# Shaping a nanobody against Immunity protein 22

The target was Immunity protein 22 from Bacilli, possibly a single domain of it: MADKNDVSLWLGNFSDKEALDKYVEVSYTEEGDSIPSQFEKDYKLGYYDRDLIERDWIPVKNKNIRELLEGFSYDEQLIPQFKNQETIYNSILLVYNYSYNKEEDKRISIVNQNYQINFVGVASYLDE

The starting binder was a nanobody (VHH): EVQLQASGGGLVQAGGSLRLSCAASGSSYYIRWSAWYRQSPGKERELVAKSRATYAEYADSVKGRFTISNDAAKNTVDLQMNSLKPEDTAVYYCNAGFGESVLSGSDSMDVWGQGTQVTVSS

The two are predicted to dock like this:
């Protein structure tokens, strides 16, 4: 069996697409060291592949998990592993090949004046 | 009401290229995700490509040869098909999920376009 591939899901509310883009943006010092994104700081993320983030911002908030996740990689495998939400969201953030459940200092909900984001859970998919 | 119209099919020699286009009509909706399927006679319809935002997934048989893309200005979903092979011969169907662009409380909707024939001769 191929290695199990985990996908960690966050849902949130951001003012616009640019705000979500900036939330996950990594910058670099003059010496070339990476400066963690606000996402990485908020959740104290361990190692993950930054090229394996998939995200979207939608103009009308939704709580239906199928509508939130349709069209992302492996969506038909991922959708049944999550439930419809109690809150409506405009921002979807998936991190492929990463399990946030394994982090020691887990955080679930972060809410401030600028945005809201919640860790929803981890699903898995089969490459074949 | 939203409709999808596919175009760009035709006859092409092996190794050639075609660009399929699928145009959406309607003003209160945006394309939330899009897909292209194909069906050869006697076979089941299969997914060729799927896209959401800037991310795309392709069938193994077309990876590296086909590219799905959106044109927000024309409200279209395109499939660029390069290095075509006879086995790519099929009727191609576009499919998209639409979401609301303004708050109205309406449900989203999934729509299929009419098929367009692609024939690749050797």
């Amino acid at each position: 069996m191929a290695d199990k591939n985990d996908v960690s899901l966050w849902l949130g509310n951001f003012s616009d697409k640019e705000a979500l883009d900036k939330y996950v943006e990594v910058s670099y010092t003059e010496e070339g060291d990476s400066i963690p994104s606000q996402f990485e700081k908020d959740y104290k993320l361990g190692y993950y592949d930054r090229d394996l983030i998939e995200r979207d911002w939608i103009p009308v908030k939704n709580k239906n998990i199928r509508e939130l996740l349709e069209g992302f990689s492996y969506d038909e495998q991922l959708i049944p592993q999550f439930k419809n939400q109690e809150t409506i969201y405009n921002s979807i953030l998936l991190v492929y090949n990463y399990s946030y459940n394994k982090e020691e200092d887990k955080r679930i909900s972060i809410v401030n004046q600028n945005y809201q984001i919640n860790f929803v859970g981890v699903a898995s998919y089969l490459d074949e | 009401e939203v409709q999808l119209q596919a175009s760009g099919g035709g006859l092409v020699q092996a190794g050639g290229s075609l660009r399929l286009s699928c145009a959406a009509s309607g003003s209160s909706y945006y394309i939330r995700w899009s897909a292209w399927y194909r069906q050869s006679p006697g076979k089941e319809r299969e997914l060729v490509a799927k896209s959401r935002a800037t991310y795309a997934e392709y069938a193994d048989s077309v990876k590296g040869r086909f590219t799905i893309s959106n044109d927000a200005a024309k409200n279209t979903v395109d499939l660029q098909m390069n290095s075509l092979k006879p086995e790519d011969t099929a009727v191609y169907y576009c499919n998209a999920g639409f979401g609301e662009s303004v708050l109205s409380g309406s449900d989203s909707m999934d729509v299929w376009g009419q098929g367009t024939q692609v024939t690749v001769s050797s």

The site comprised a target strand (I53 to I58), the following loop (P59 to N64), a short helix bearing E67, and a second loop beginning at E70. It was largely acidic, and binder R32, K50 and R52 formed salt bridges with target E70, D75 and D56, respectively.

Structures and binding effects alike were computed with a model rather than measured. Each design was made from, and compared with, the best so far, called the incumbent. Numbering is sequential along each chain, not by an antibody scheme, and residues belong to the binder unless marked as the target's.

## The CDR1 and CDR2 face

Design 1 changed Y to K at position 30, Y to F at position 55 and E to V at position 100. Y30 had rested on target P59, while E100 grazed target P59 and V60. Y55 had lain against target E54, R55 and F72, hydrogen bonding to that arginine's backbone. The substitutions were predicted to reduce affinity sharply. No reliable pose emerged, so the loss of ring packing against proline and of the Y55 hydroxyl were only possible explanations.

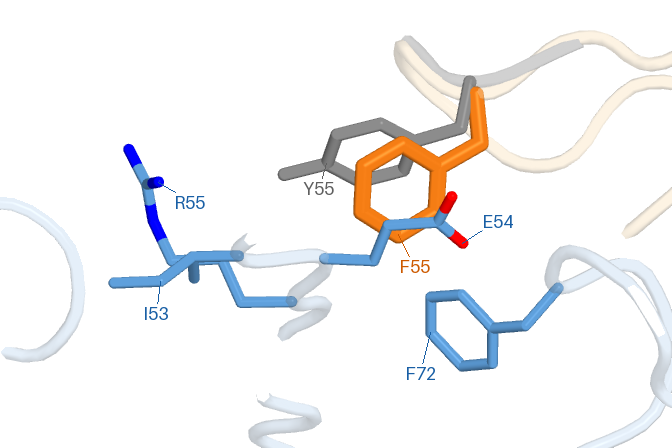
Y to F at position 55, overlaid on the earlier pose near target E54, R55 and F72, with the old side chain gray, the new one orange and target residues blue. Throughout, dashed lines are the polar contacts of just the one model drawn; the text goes by what most predictions agree on, which may be fewer bonds.

Design 2 changed Y to R at position 30 and E to G at position 100, both beside target P59. The binder bearing them was expected to stick far less well than the incumbent. The model could not place it with confidence. Because E100 had made so little contact, losing Y30 was the likelier cause, although glycine might also have loosened CDR3.

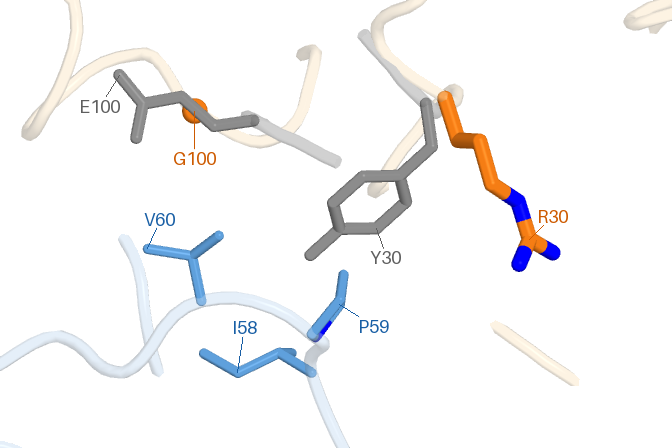
Y to R at position 30 and E to G at position 100, overlaid on the earlier pose near target I58, P59 and V60.

Design 3 combined Y to S at position 30, the partner of target P59, with R to N at position 52. Besides its salt bridge, R52 had pressed against target D56, G71 and F72 and hydrogen bonded to the backbone of target E67, L68 and E70. By the model's reckoning, this variant was a much weaker binder. Its pose was uncertain. Short, neutral asparagine probably could not reproduce the arginine's network, though either mutation might have caused the decline.

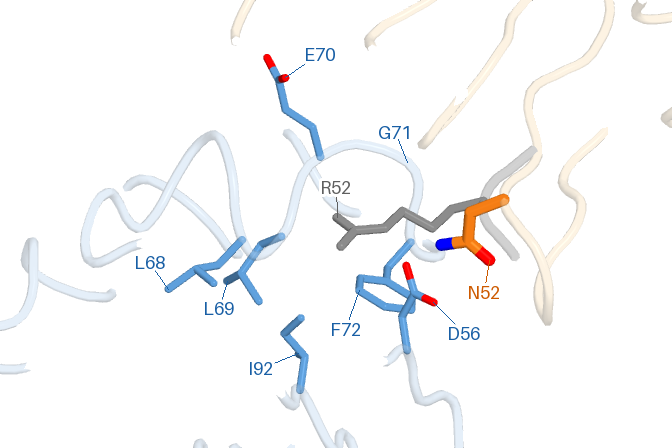
R to N at position 52, overlaid on the earlier pose near target D56, L68, E70 and F72.

Design 4 changed K to T at position 50, Y to D at position 55 and S to L at position 101. K50 had paired with target D75, Y55 had covered target E54, R55 and F72, and S101 had brushed target P59 and V60. The predicted effect was to weaken binding greatly. No dependable pose was found. Removing a positive charge and adding a negative one plausibly suited this acidic surface poorly.

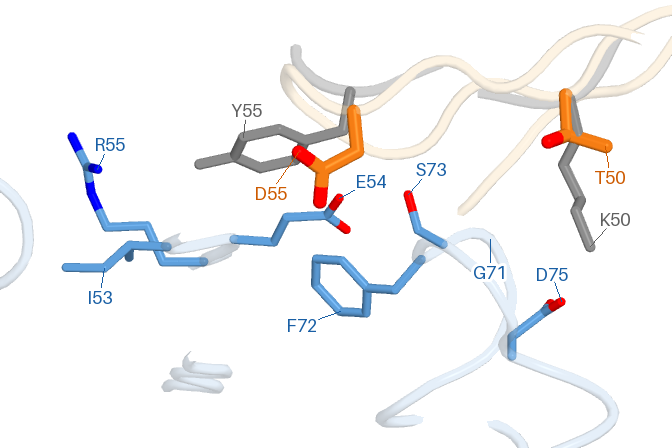
Y to D at position 55 and K to T at position 50, overlaid on the earlier pose near target E54, F72 and D75.

Design 5 changed Y to F at position 30, R to K at position 32 and Y to W at position 55. Y30 had touched target P59, R32 target E67 and E70, and Y55 target E54, R55 and F72. If tested, it would be expected to fall far behind the incumbent, still the starting design. F30 met target I58 and P59, while K32 bridged to target E67 instead of E70. W55 engaged target I53 and E54 but no longer R55 or F72, and binder E57 lost its hydrogen bond to the backbone of target Y74. The larger ring may have displaced CDR2.

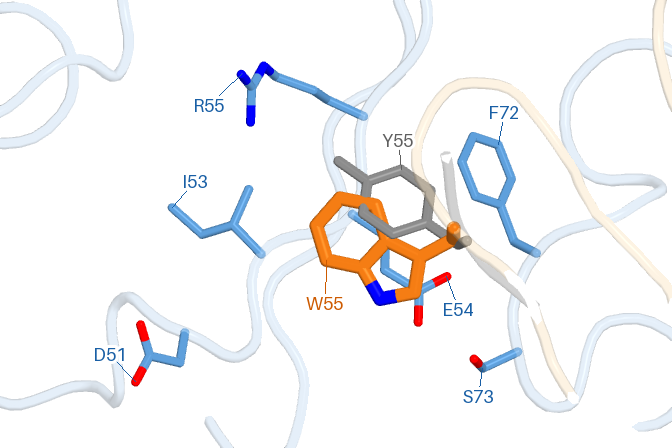
Y to W at position 55, with target I53, E54, R55 and F72.

## Around the target's acidic helix

Design 6 changed R to K at position 32, S to L at position 101 and S to E at position 104. R32 had engaged target E67 and E70, S101 had skimmed target P59 and V60, and S104 had no lasting partner. The substitutions enhanced predicted affinity, and all three passed into the new incumbent.

K32 now formed salt bridges with both target E67 and E70. L101 remained peripheral, E104 leaned on target V60, and the backbones of G105 and S106 hydrogen bonded to target K61 and N62. Better charge pairing and a more closely seated CDR3 may both have helped, although design 5 showed that K32 did not guarantee a gain.

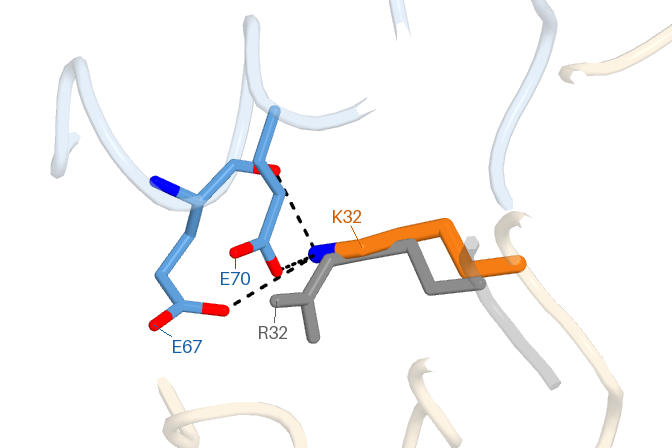
R to K at position 32, with target E67 and E70.

Design 7 changed R to V at position 52 and Y to H at position 55. R52 had bonded to target D56 and the backbone of target L68 and E70, while Y55 by then touched target E54 and S73. This binder was predicted to stick far worse than the incumbent. H55 hydrogen bonded to both of the tyrosine's partners. V52 preserved the packing against target D56, G71 and F72 but none of the polar bonds, suggesting that packing alone was insufficient there.

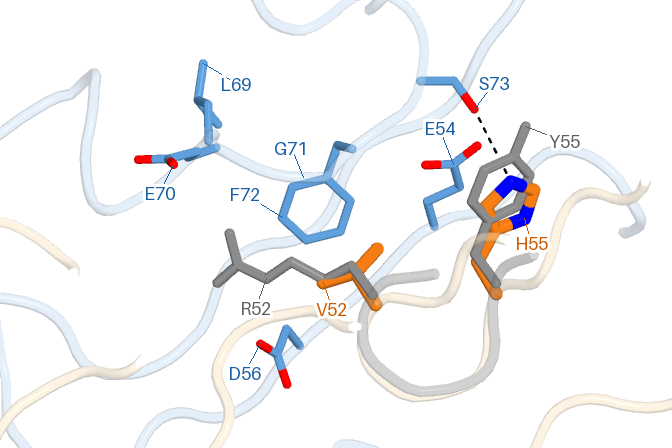
R to V at position 52 and Y to H at position 55, with target E54, D56, F72 and S73.

Design 8 changed K to R at position 32, L to S at position 101, V to M at position 102 and D to R at position 107. K32 had bridged target E67 and E70, L101 and V102 had grazed target V60, and D107 had lain against target E67 despite their like charges. The model judged the variant a weaker binder than the incumbent. R32 bridged only to target E67, which R107 scarcely reached, while S101 and M102 stayed marginal. S108 also lost a hydrogen bond to target E70, so a looser hold on that glutamate may have outweighed any relief of repulsion.

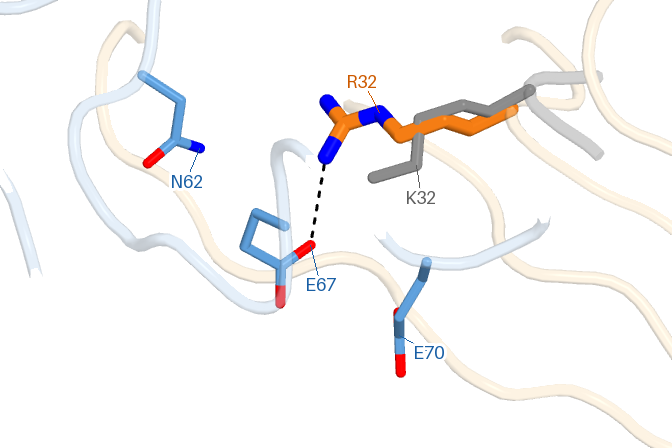
K to R at position 32, with target N62, E67 and E70.

Design 9 changed Y to L at position 30, W to L at position 33, V to R at position 102 and S to P at position 106. W33 had covered target E70 and G71 and hydrogen bonded to the glutamate. Y30 had met target P59, V102 had brushed target V60, and the S106 backbone had bonded to target N62. The computed effect was a severe weakening of binding, and no trustworthy pose resulted. Leucine offers neither a flat ring nor a side-chain hydrogen bond donor, and proline constrains the backbone, any of which might have mattered.

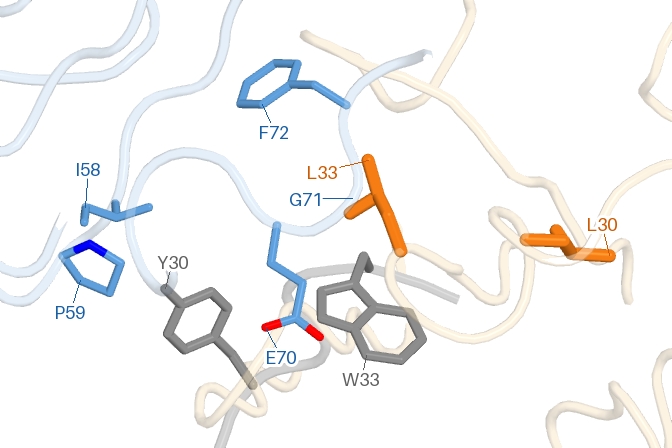
W to L at position 33 and Y to L at position 30, with target P59, E70 and G71.

## CDR3 and the target loop around K61

Design 10 changed R to N at position 52, E to D at position 104 and S to T at position 106. R52 had held target D56 and nearby backbone, E104 had touched target V60, and S106 had bonded to target N62. In a test, it would be expected to trail the incumbent by a wide margin. Its placement was unresolved. As in design 3, losing the arginine was the chief suspect, since the other mutations were chemically mild.

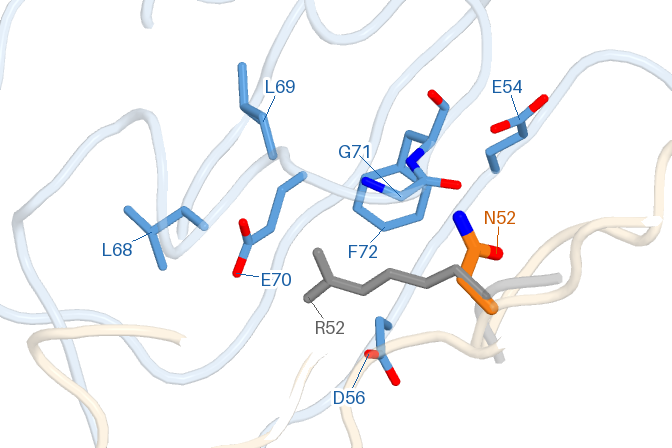
R to N at position 52, overlaid on the earlier pose near target D56, L68, E70 and F72.

Design 11 changed E to N at position 100 and G to N at position 105. E100 had only grazed target P59 and V60, whereas G105 had shared a backbone hydrogen bond with target K61. The substitutions were predicted to enhance affinity, and this design became the incumbent. N105 kept that bond, lay against target K63 and hydrogen bonded to its backbone, while E104 gained contact with target I88. These additions offered a likely explanation, though N100, barely in contact, may have helped by removing a negative charge.

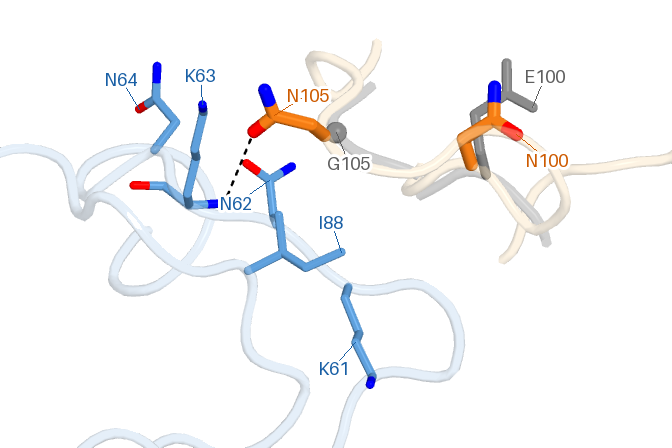
G to N at position 105 and E to N at position 100, with target K61, K63 and I88.

Design 12 changed Y to R at position 30, W to F at position 33, A to V at position 53 and N to L at position 105. Y30 had contacted target P59, W33 target E70 and G71, A53 target D56, and N105 target K61 and K63. The resulting binder was expected to stick much less well than the incumbent. It had no credible pose. Plausible causes included the missing Y30 ring, crowding at position 53 and the loss of side-chain hydrogen bonding at positions 33 and 105.

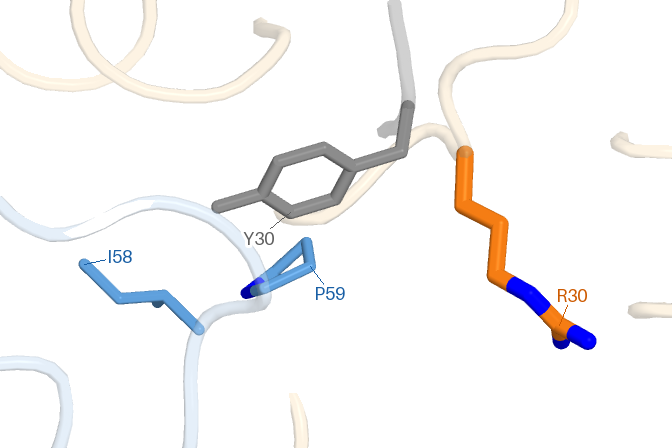
Y to R at position 30, overlaid on the earlier pose near target I58 and P59.

## Along the target strand

Design 13 changed A to G at position 53, A to R at position 56, G to L at position 99 and D to E at position 107. A53 had rested on target D56 and D107 had sat near target E67, while A56 and G99 lacked steady partners. By the model's reckoning, the variant was a stronger binder, and all four mutations were carried forward.

L99 and K32 now met target I58. G53 scarcely touched the strand, but its neighbour T54 gained backbone hydrogen bonding with target R55, perhaps because removing a methyl group allowed a closer approach. R56 found no steady partner, and E107 only brushed target E67. The gain came despite losing the salt bridge from K50 to target D75 and the contact between W33 and target G71.

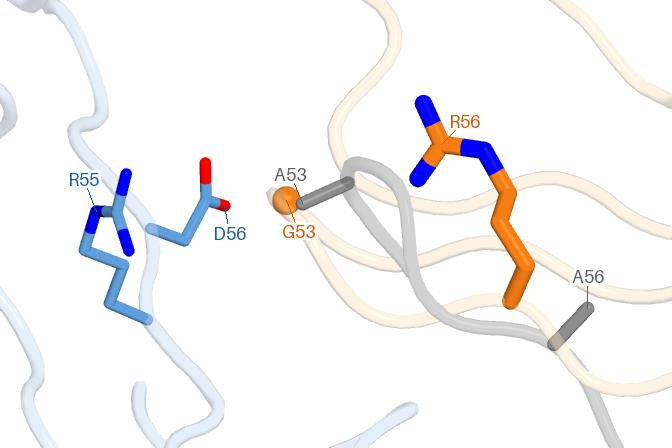
A to G at position 53 and A to R at position 56, with target R55 and D56.

Design 14 changed G to E at position 53, N to L at position 100, L to V at position 103 and S to G at position 108. G53 had skimmed target R55 and D56, N100 and L103 had grazed target V60, and S108 had hydrogen bonded to target E67 and E70. The mutations greatly weakened modelled binding. E53 formed a salt bridge with target K17 but pressed against the like charge of target D56, and T54 lost its backbone pairing. G108 kept only a backbone bond to target E67, while L100 and V103 remained marginal. Repulsion at the strand and the missing serine hydroxyl may both have contributed.

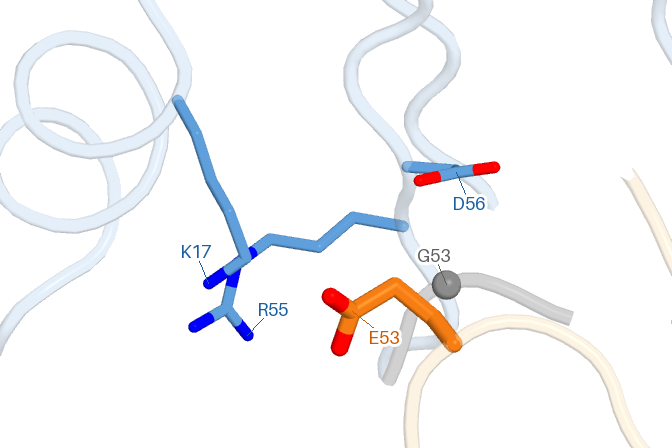
G to E at position 53, with target K17, R55 and D56.

Design 15 changed Y to N at position 30, W to I at position 33, L to P at position 99 and S to N at position 108. Y30 and L99 had lain against target P59 and I58, respectively, while W33 and S108 had both bonded to target E70. If tested, it would be expected to come out far behind the incumbent. The model settled on no reliable pose, perhaps because contacts on both sides of the site were disturbed together.

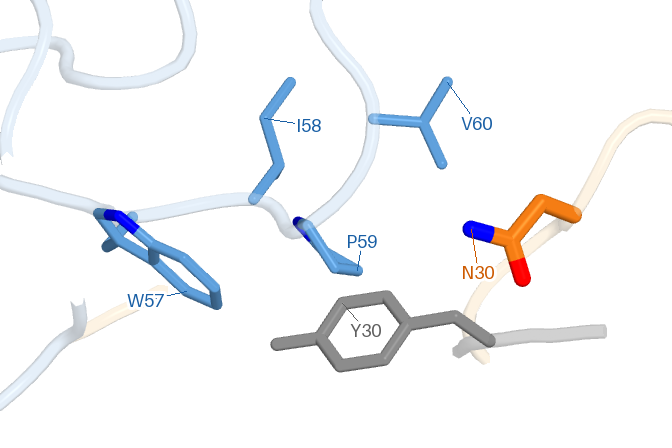
Y to N at position 30, overlaid on the earlier pose near target W57, I58, P59 and V60.

## The whole interface

Design 13 was the best overall, with predicted binding far better than at the start and a confidently modelled interface. It accumulated the mutations of designs 6, 11 and 13.

Its sequence was: EVQLQASGGGLVQAGGSLRLSCAASGSSYYIKWSAWYRQSPGKERELVAKSRGTYREYADSVKGRFTISNDAAKNTVDLQMNSLKPEDTAVYYCNAGFLNLVLENSESMDVWGQGTQVTVSS

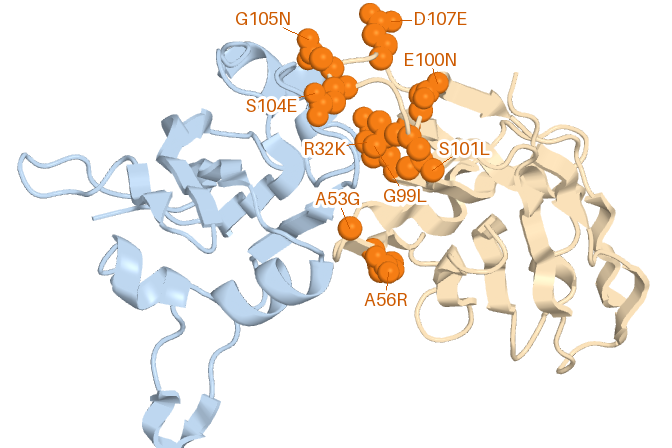
The final complex, with the target pale blue, the binder pale orange and side chains that differ from the start as orange spheres.

Because mutations always came in groups, the preferences at individual positions remained inferences. The predictions favored positive charges and hydrogen bond donors against the acidic patch: R52 for target D56 and nearby backbone, K32 and S108 for target E67 and E70, and W33 for target E70. They also favored tyrosines at positions 30 and 55, against target P59 and target E54, F72 and S73, respectively. Along the strand and loop, the preferred combination was a minimal residue at position 53, leucines at 99 and 101 against target I58 and P59, E104 against target V60, and N105 and S106 hydrogen bonding to target K61 through K63.

The predictions disfavored designs that shortened R52, replaced Y30, W33 or Y55, removed the S108 hydroxyl, or put larger or acidic side chains at position 53 beside target D56.